# Reading a Helical Face: Substitutions in a Minibinder Against a DUF2203 Family Protein

The surface to be covered is mostly helical: two stretches of helix offer small and greasy side chains ringed by charged and polar ones, and a strand-and-loop edge runs alongside. It belongs to a DUF2203 family protein from bacteria, and the binder is a minibinder of 70 residues. Every structure and outcome here is computed by a prediction model; none has been tested in the laboratory.

Target sequence: MSARPPAPRTSKSPTSPASTASSSGPRSSPSRRRLEAQRDDRVMKFFTVAEAELLIPELEKVFDAVAELTAQAEVKAGSLRRRQATQDRDPAASAIERAQLQFLASGINQWLQKIVDLGALPKGVDPALVDFPSRLDGREVYLCWKLGDKKLTHYHAVGEGFSNRKPLPKRRPS

Starting binder sequence: PEEEMAAMMERLRERARKSGSSEARRFAMRLMRIFARSPDSDHHHHHHERRRAVRRLRRLLELAELLLEP

On the target, the first helical stretch supplies T70, A73, E74, A77, L80, R81 and Q84. The second runs from R98 to V116, with L101, A105, I108 and L112 among its greasy positions. The edge includes L121, P122, K123, G124, V125, D126, P127 and L129. The binder answers with helix 2, helix 3 and nearby loops. Each design below changes the parent sequence, meaning the best design so far.

## 1. R30M with L66I

In the starting binder, R30 on helix 2 hydrogen-bonds to target N109 and Q113 and also lies against L112. L66 on helix 3 sits against target A77, L80 and L101, while its backbone hydrogen-bonds to R98. How does the R30M and L66I variant stack up against the parent sequence on predicted binding?

Ahead of it, by a plain margin, so both substitutions carry forward. M30 now meets target L112, Q113 and V116. I66 keeps A77, L101 and the backbone bond to R98. The whole pose shifts, and binder E49 gains a salt bridge with target K146. Greasy M30 probably suits L112 and V116, but the two substitutions came together and cannot be credited separately.

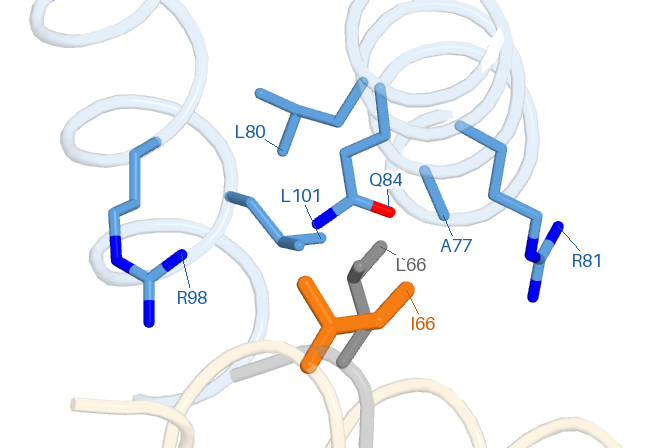
Close-up of L66I near target A77, L80, R81, Q84, R98 and L101, with the old side chain gray, the new one orange and the target's residues blue. Throughout, dashed lines are the polar contacts of just the one model drawn; the description keeps to bonds found in a majority of the models.

## 2. A53E

A53, on binder helix 3, is a small residue resting against target P127. Does A53E reduce the binder's predicted affinity for the target?

Yes, the model expects a plain reduction, and the parent sequence stays as it was. E53 makes only slight contact with target K123. The pose shifts again, the E49 salt bridge with K146 disappears, and binder L60 loses its contact with T70. One likely reason is charge: an acidic side chain is a poor neighbor for target D126.

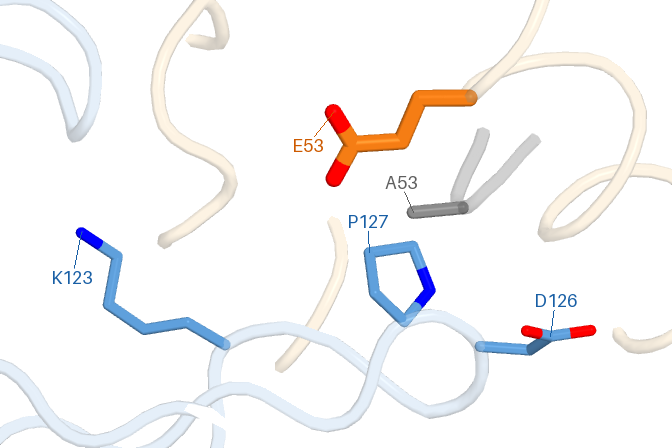
Close-up of A53E beside target K123, D126 and P127.

## 3. S21N

S21 lies in a binder loop and hydrogen-bonds to target Q102. Please excuse the basic question, but what does S21N do to predicted affinity for the target?

It raises it, plainly, and N21 joins the parent sequence. The hydrogen bond to Q102 is still there, now made by asparagine, and binder I34 gains a contact with target V125. Asparagine is larger than serine and still polar, so it suits a polar partner, but the contacts alone do not account for the size of the gain.

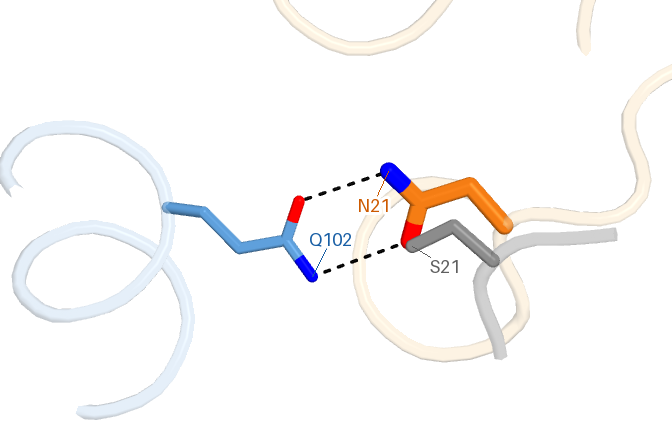
Close-up of S21N beside target Q102.

## 4. F27I

F27, on binder helix 2, sits against target A105, I108 and N109. I'd welcome your opinion on whether F27I pushes the predicted affinity of the binder up or down.

Down, and by a large margin; F27 stays. The model no longer places the binder with any confidence, so there are no new contacts to interpret. Isoleucine is greasy too, but it is smaller and lacks the aromatic ring, so it probably fills this part of the target less well.

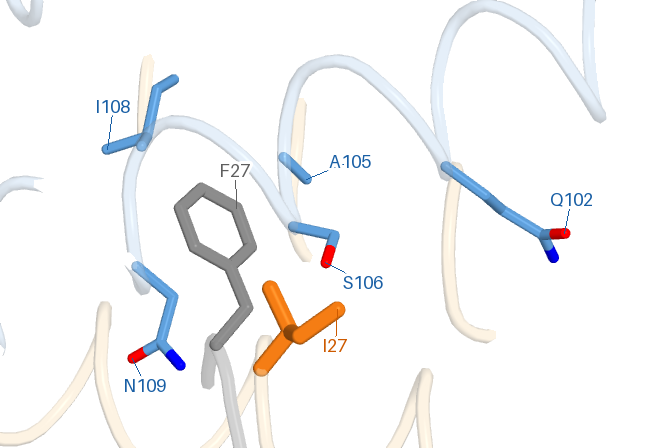
Close-up of F27I near target Q102, A105, S106, I108 and N109.

## 5. R59L

R59, on binder helix 3, forms a salt bridge with target E74. How does the R59L variant stack up against the parent sequence on predicted binding?

Far behind it, so R59 is kept. L59 still lies against E74 but cannot pair with its charge. Elsewhere the binder gains some contacts, including a salt bridge from R52 to target D126, and loses others: E23 lets go of Q102, and R37 leaves L121 and K123. The likeliest reason is the lost charge pairing, which leaves an acidic target residue facing a greasy side chain.

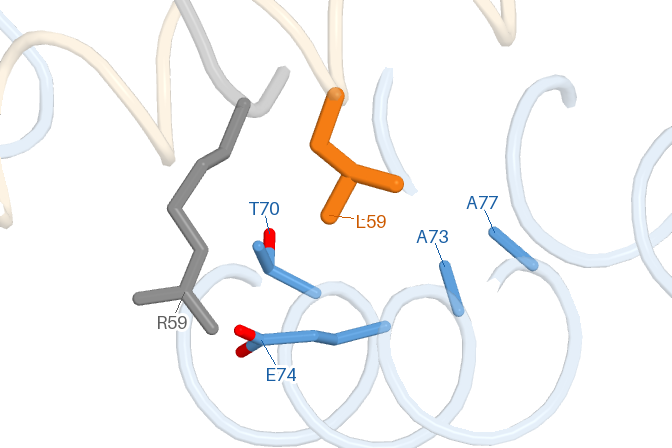
Close-up of R59L near target T70, A73, E74 and A77.

## 6. I66Y

I66, which arrived with the first design, touches target A77, R81 and L101, and its backbone hydrogen-bonds to R98. Does I66Y reduce the binder's predicted affinity for the target?

No, it leaves it about as it is, and the parent sequence is unchanged. Y66 trades A77 and R81 for L80 and R98, while keeping L101 and the backbone bond. Other contacts come and go around it. The position seems to tolerate a large aromatic side chain as well as a smaller greasy one, perhaps because both can cover L101.

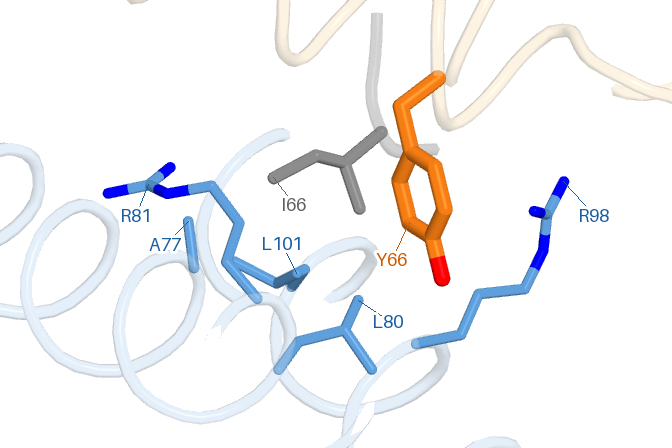
Close-up of I66Y near target A77, L80, R81, R98 and L101.

## 7. F27L with L68Y

This design returns to F27, with its contacts to target A105, I108 and N109, and also changes L68 on helix 3, which only grazes R98. Please excuse the basic question, but what do F27L and L68Y together do to predicted affinity for the target?

They reduce it, by a large margin, and neither is kept. L27 touches the same three target residues as phenylalanine did, while Y68 has no steady contact with the target. The R59 salt bridge with E74 is lost, as is the contact between binder P39 and K123. The pair cannot be separated here, but the result fits F27I: without the aromatic ring, predicted binding collapses.

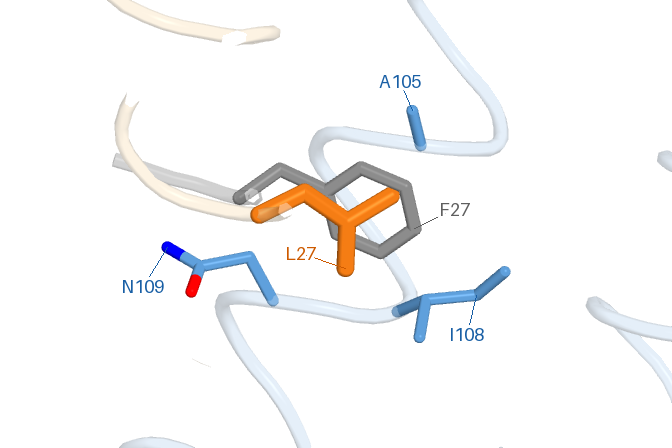
Close-up of F27L near target A105, I108 and N109.

## 8. D40R with H43G

D40 and H43 both sit in a binder loop, and neither has a steady contact with the target. I'd welcome your opinion on whether D40R and H43G push the predicted affinity of the binder up or down.

Neither direction, it seems, so the parent sequence stands. R40 and G43 find no steady contact either. The one change noted elsewhere is that I34 loses V125. Residues that do not reach the target probably have little direct say in binding, even when their charge is reversed.

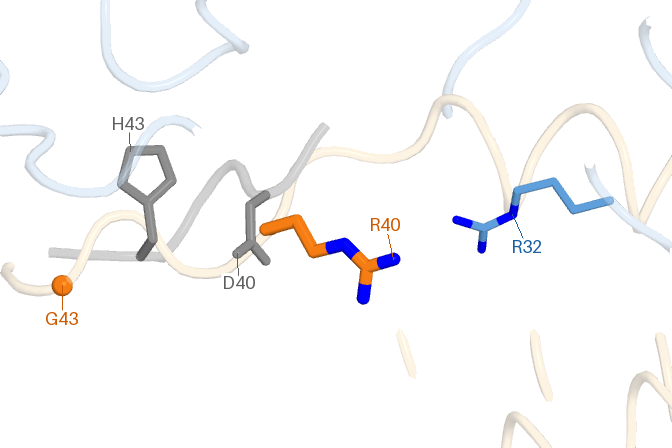
Close-up of D40R and H43G near target R32, with the old binder laid onto the new pose.

## 9. R26N

R26, on binder helix 2, makes only a marginal contact with target N109. How does the R26N variant stack up against the parent sequence on predicted binding?

Roughly level, so R26 remains. N26 has the same marginal contact with N109, though binder P39 loses its contact with K123. Giving up a positive charge probably costs little here because the side chain was hardly engaged.

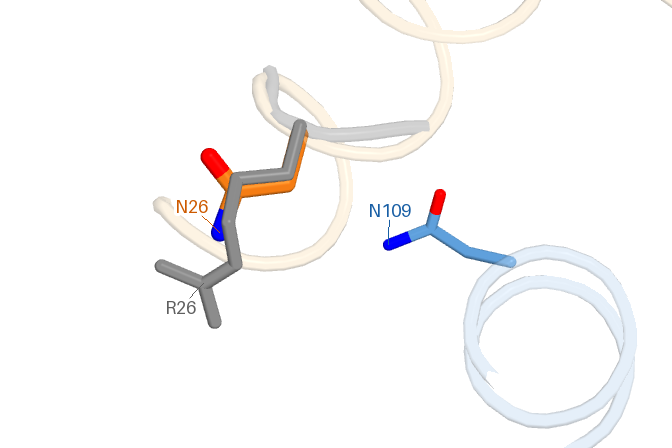
Close-up of R26N beside target N109.

## 10. A53N

Back to A53 on helix 3, which in the current parent sequence lightly touches target D126 and P127. Does A53N reduce the binder's predicted affinity for the target?

No, it leaves it much as it is, and alanine is retained. N53 contacts G124, D126 and P127, its side chain hydrogen-bonds to the backbone of V125, and the two backbones pair at D126. Yet I34 loses V125, and the additional contacts bring no predicted gain, which the contact list does not explain. Unlike glutamate, asparagine is uncharged, which may be why it is tolerated beside D126.

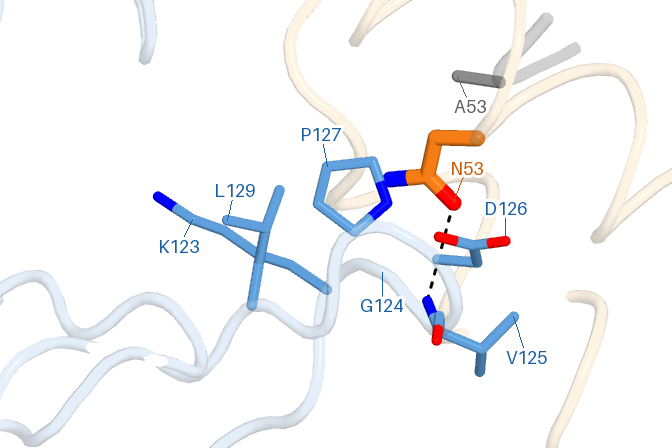
Close-up of A53N near target K123, G124, V125, D126, P127 and L129.

## 11. S38L

S38 lies in the loop after helix 2 and lightly touches target K123. Please excuse the basic question, but what does S38L do to predicted affinity for the target?

It raises it, plainly, and L38 enters the parent sequence. The new side chain touches K123 and G124, but only lightly. Leucine is larger and greasier than serine, which may help a little at this edge, but such faint contacts do not really explain the improvement.

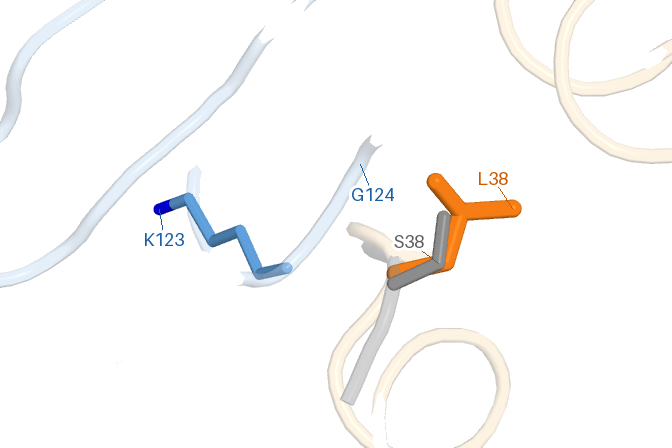
Close-up of S38L beside target K123 and G124.

## 12. M32I

M32 is on binder helix 2 but has no steady contact with the target. I'd welcome your opinion on whether M32I pushes the predicted affinity of the binder up or down.

Neither, as far as the model can tell, and M32 stays. I32 does not reach the target either. This swaps one greasy residue for another away from the interface, so a level result is unsurprising.

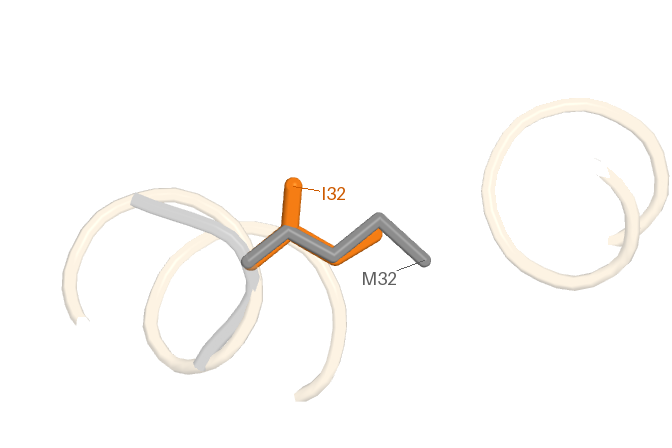
Close-up of M32I, where no target residue is close enough to be drawn.

## 13. H43G

H43 comes up again, this time alone; in the parent sequence it has no steady contact with the target. How does the H43G variant stack up against the parent sequence on predicted binding?

About level with it, so H43 is left in place. G43 makes no steady contact. This agrees with the earlier pairing with D40R: removing this side chain appears to matter little, presumably because it is not engaged.

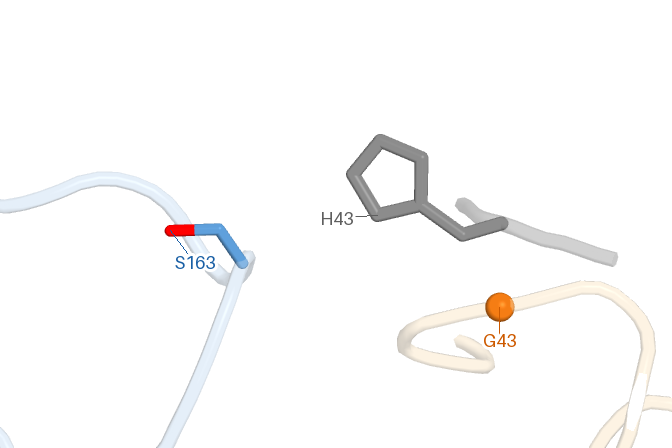
Close-up of H43G near target S163.

## 14. E69A

E69, in the loop at the end of the binder, forms a salt bridge with target R81, and its backbone hydrogen-bonds to R98. Does E69A reduce the binder's predicted affinity for the target?

No, it stays about the same, and the parent sequence keeps E69. A69 has no steady contact with the target, so both interactions vanish without a clear predicted cost. The contacts do not explain that; evidently this salt bridge counts for less in the model than its presence suggests.

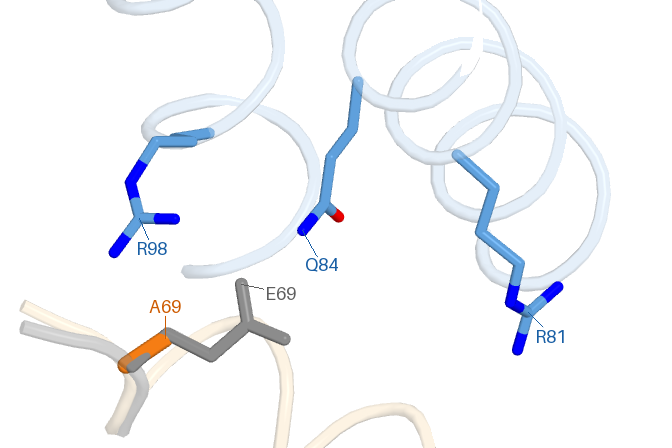
Close-up of E69A near target R81, Q84 and R98.

## 15. R56D with L63N

Two helix 3 positions change here. R56 forms a salt bridge with target D126, and L63 sits against A73. Please excuse the basic question, but what do R56D and L63N together do to predicted affinity for the target?

They lower it, by a large margin, and both are dropped. The model finds no reliable placement for this binder, so no new contacts can be read. R56D would set acid against acid at D126, and L63N would put a polar side chain where a greasy one met alanine. Either could do the harm; the pair does not say which.

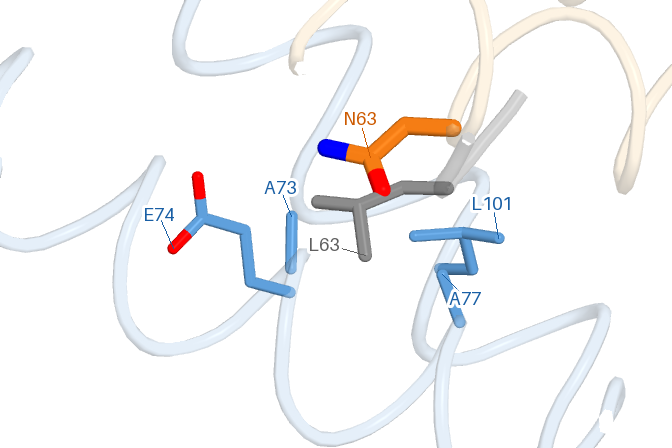
Close-up of L63N near target A73, E74, A77 and L101.

## 16. R37K

R37, near the end of binder helix 2, lies against target L121 and K123. I'd welcome your opinion on whether R37K pushes the predicted affinity of the binder up or down.

Neither way, apparently, so arginine stays. K37 keeps K123 but loses L121. The substitution preserves the positive charge, and that likeness may be why the predicted result holds level.

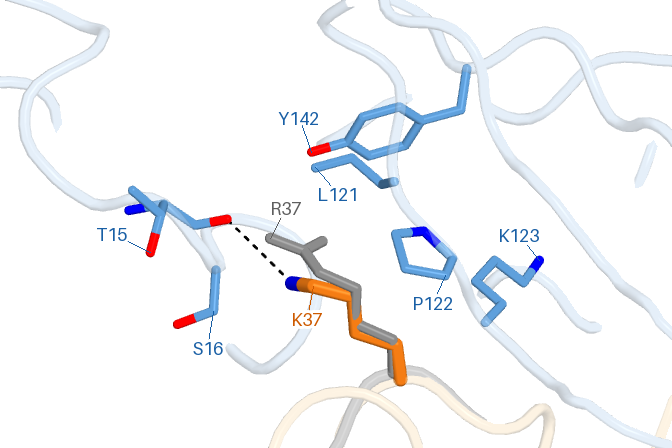
Close-up of R37K near target T15, S16, L121, P122, K123 and Y142.

## The Best Design and What This Target Wants

The best design overall is the one that gained S38L. It carries R30M, L66I, S21N and S38L, and is predicted to bind far better than the starting binder.

Final binder sequence: PEEEMAAMMERLRERARKSGNSEARRFAMMLMRIFARLPDSDHHHHHHERRRAVRRLRRLLELAEILLEP

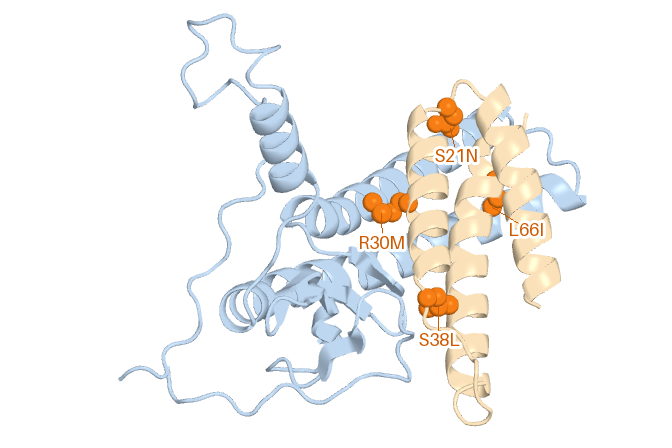
The whole final complex, with the target in pale blue, the binder in pale orange, and the side chains that differ from the start as orange spheres.

The predictions favor a binder that holds both helical stretches and the edge beside them. At position 27, keep phenylalanine against A105, I108 and N109: isoleucine fails alone, and leucine fails in company with L68Y. At 59, keep arginine to pair with E74, since leucine there is costly.

At 66, a greasy or aromatic side chain suits A77, L80 and L101; isoleucine and tyrosine come out level. Methionine at 30 looks suited to L112 and V116, though it was only tried alongside L66I. At 21, asparagine is preferred over serine opposite Q102, and at 38 leucine over serine, for reasons the contacts leave open.

Position 53 accepts alanine or asparagine, but glutamate near D126 is best avoided. Arginine at 56 and leucine at 63 are sensible to keep, although their joint replacement does not show which matters more. Positions 26, 32, 37, 43 and 69 tolerated the substitutions tried, so the model gives little reason to expect gains from those changes. More contacts did not reliably mean better predicted binding, and losing a salt bridge was not always costly.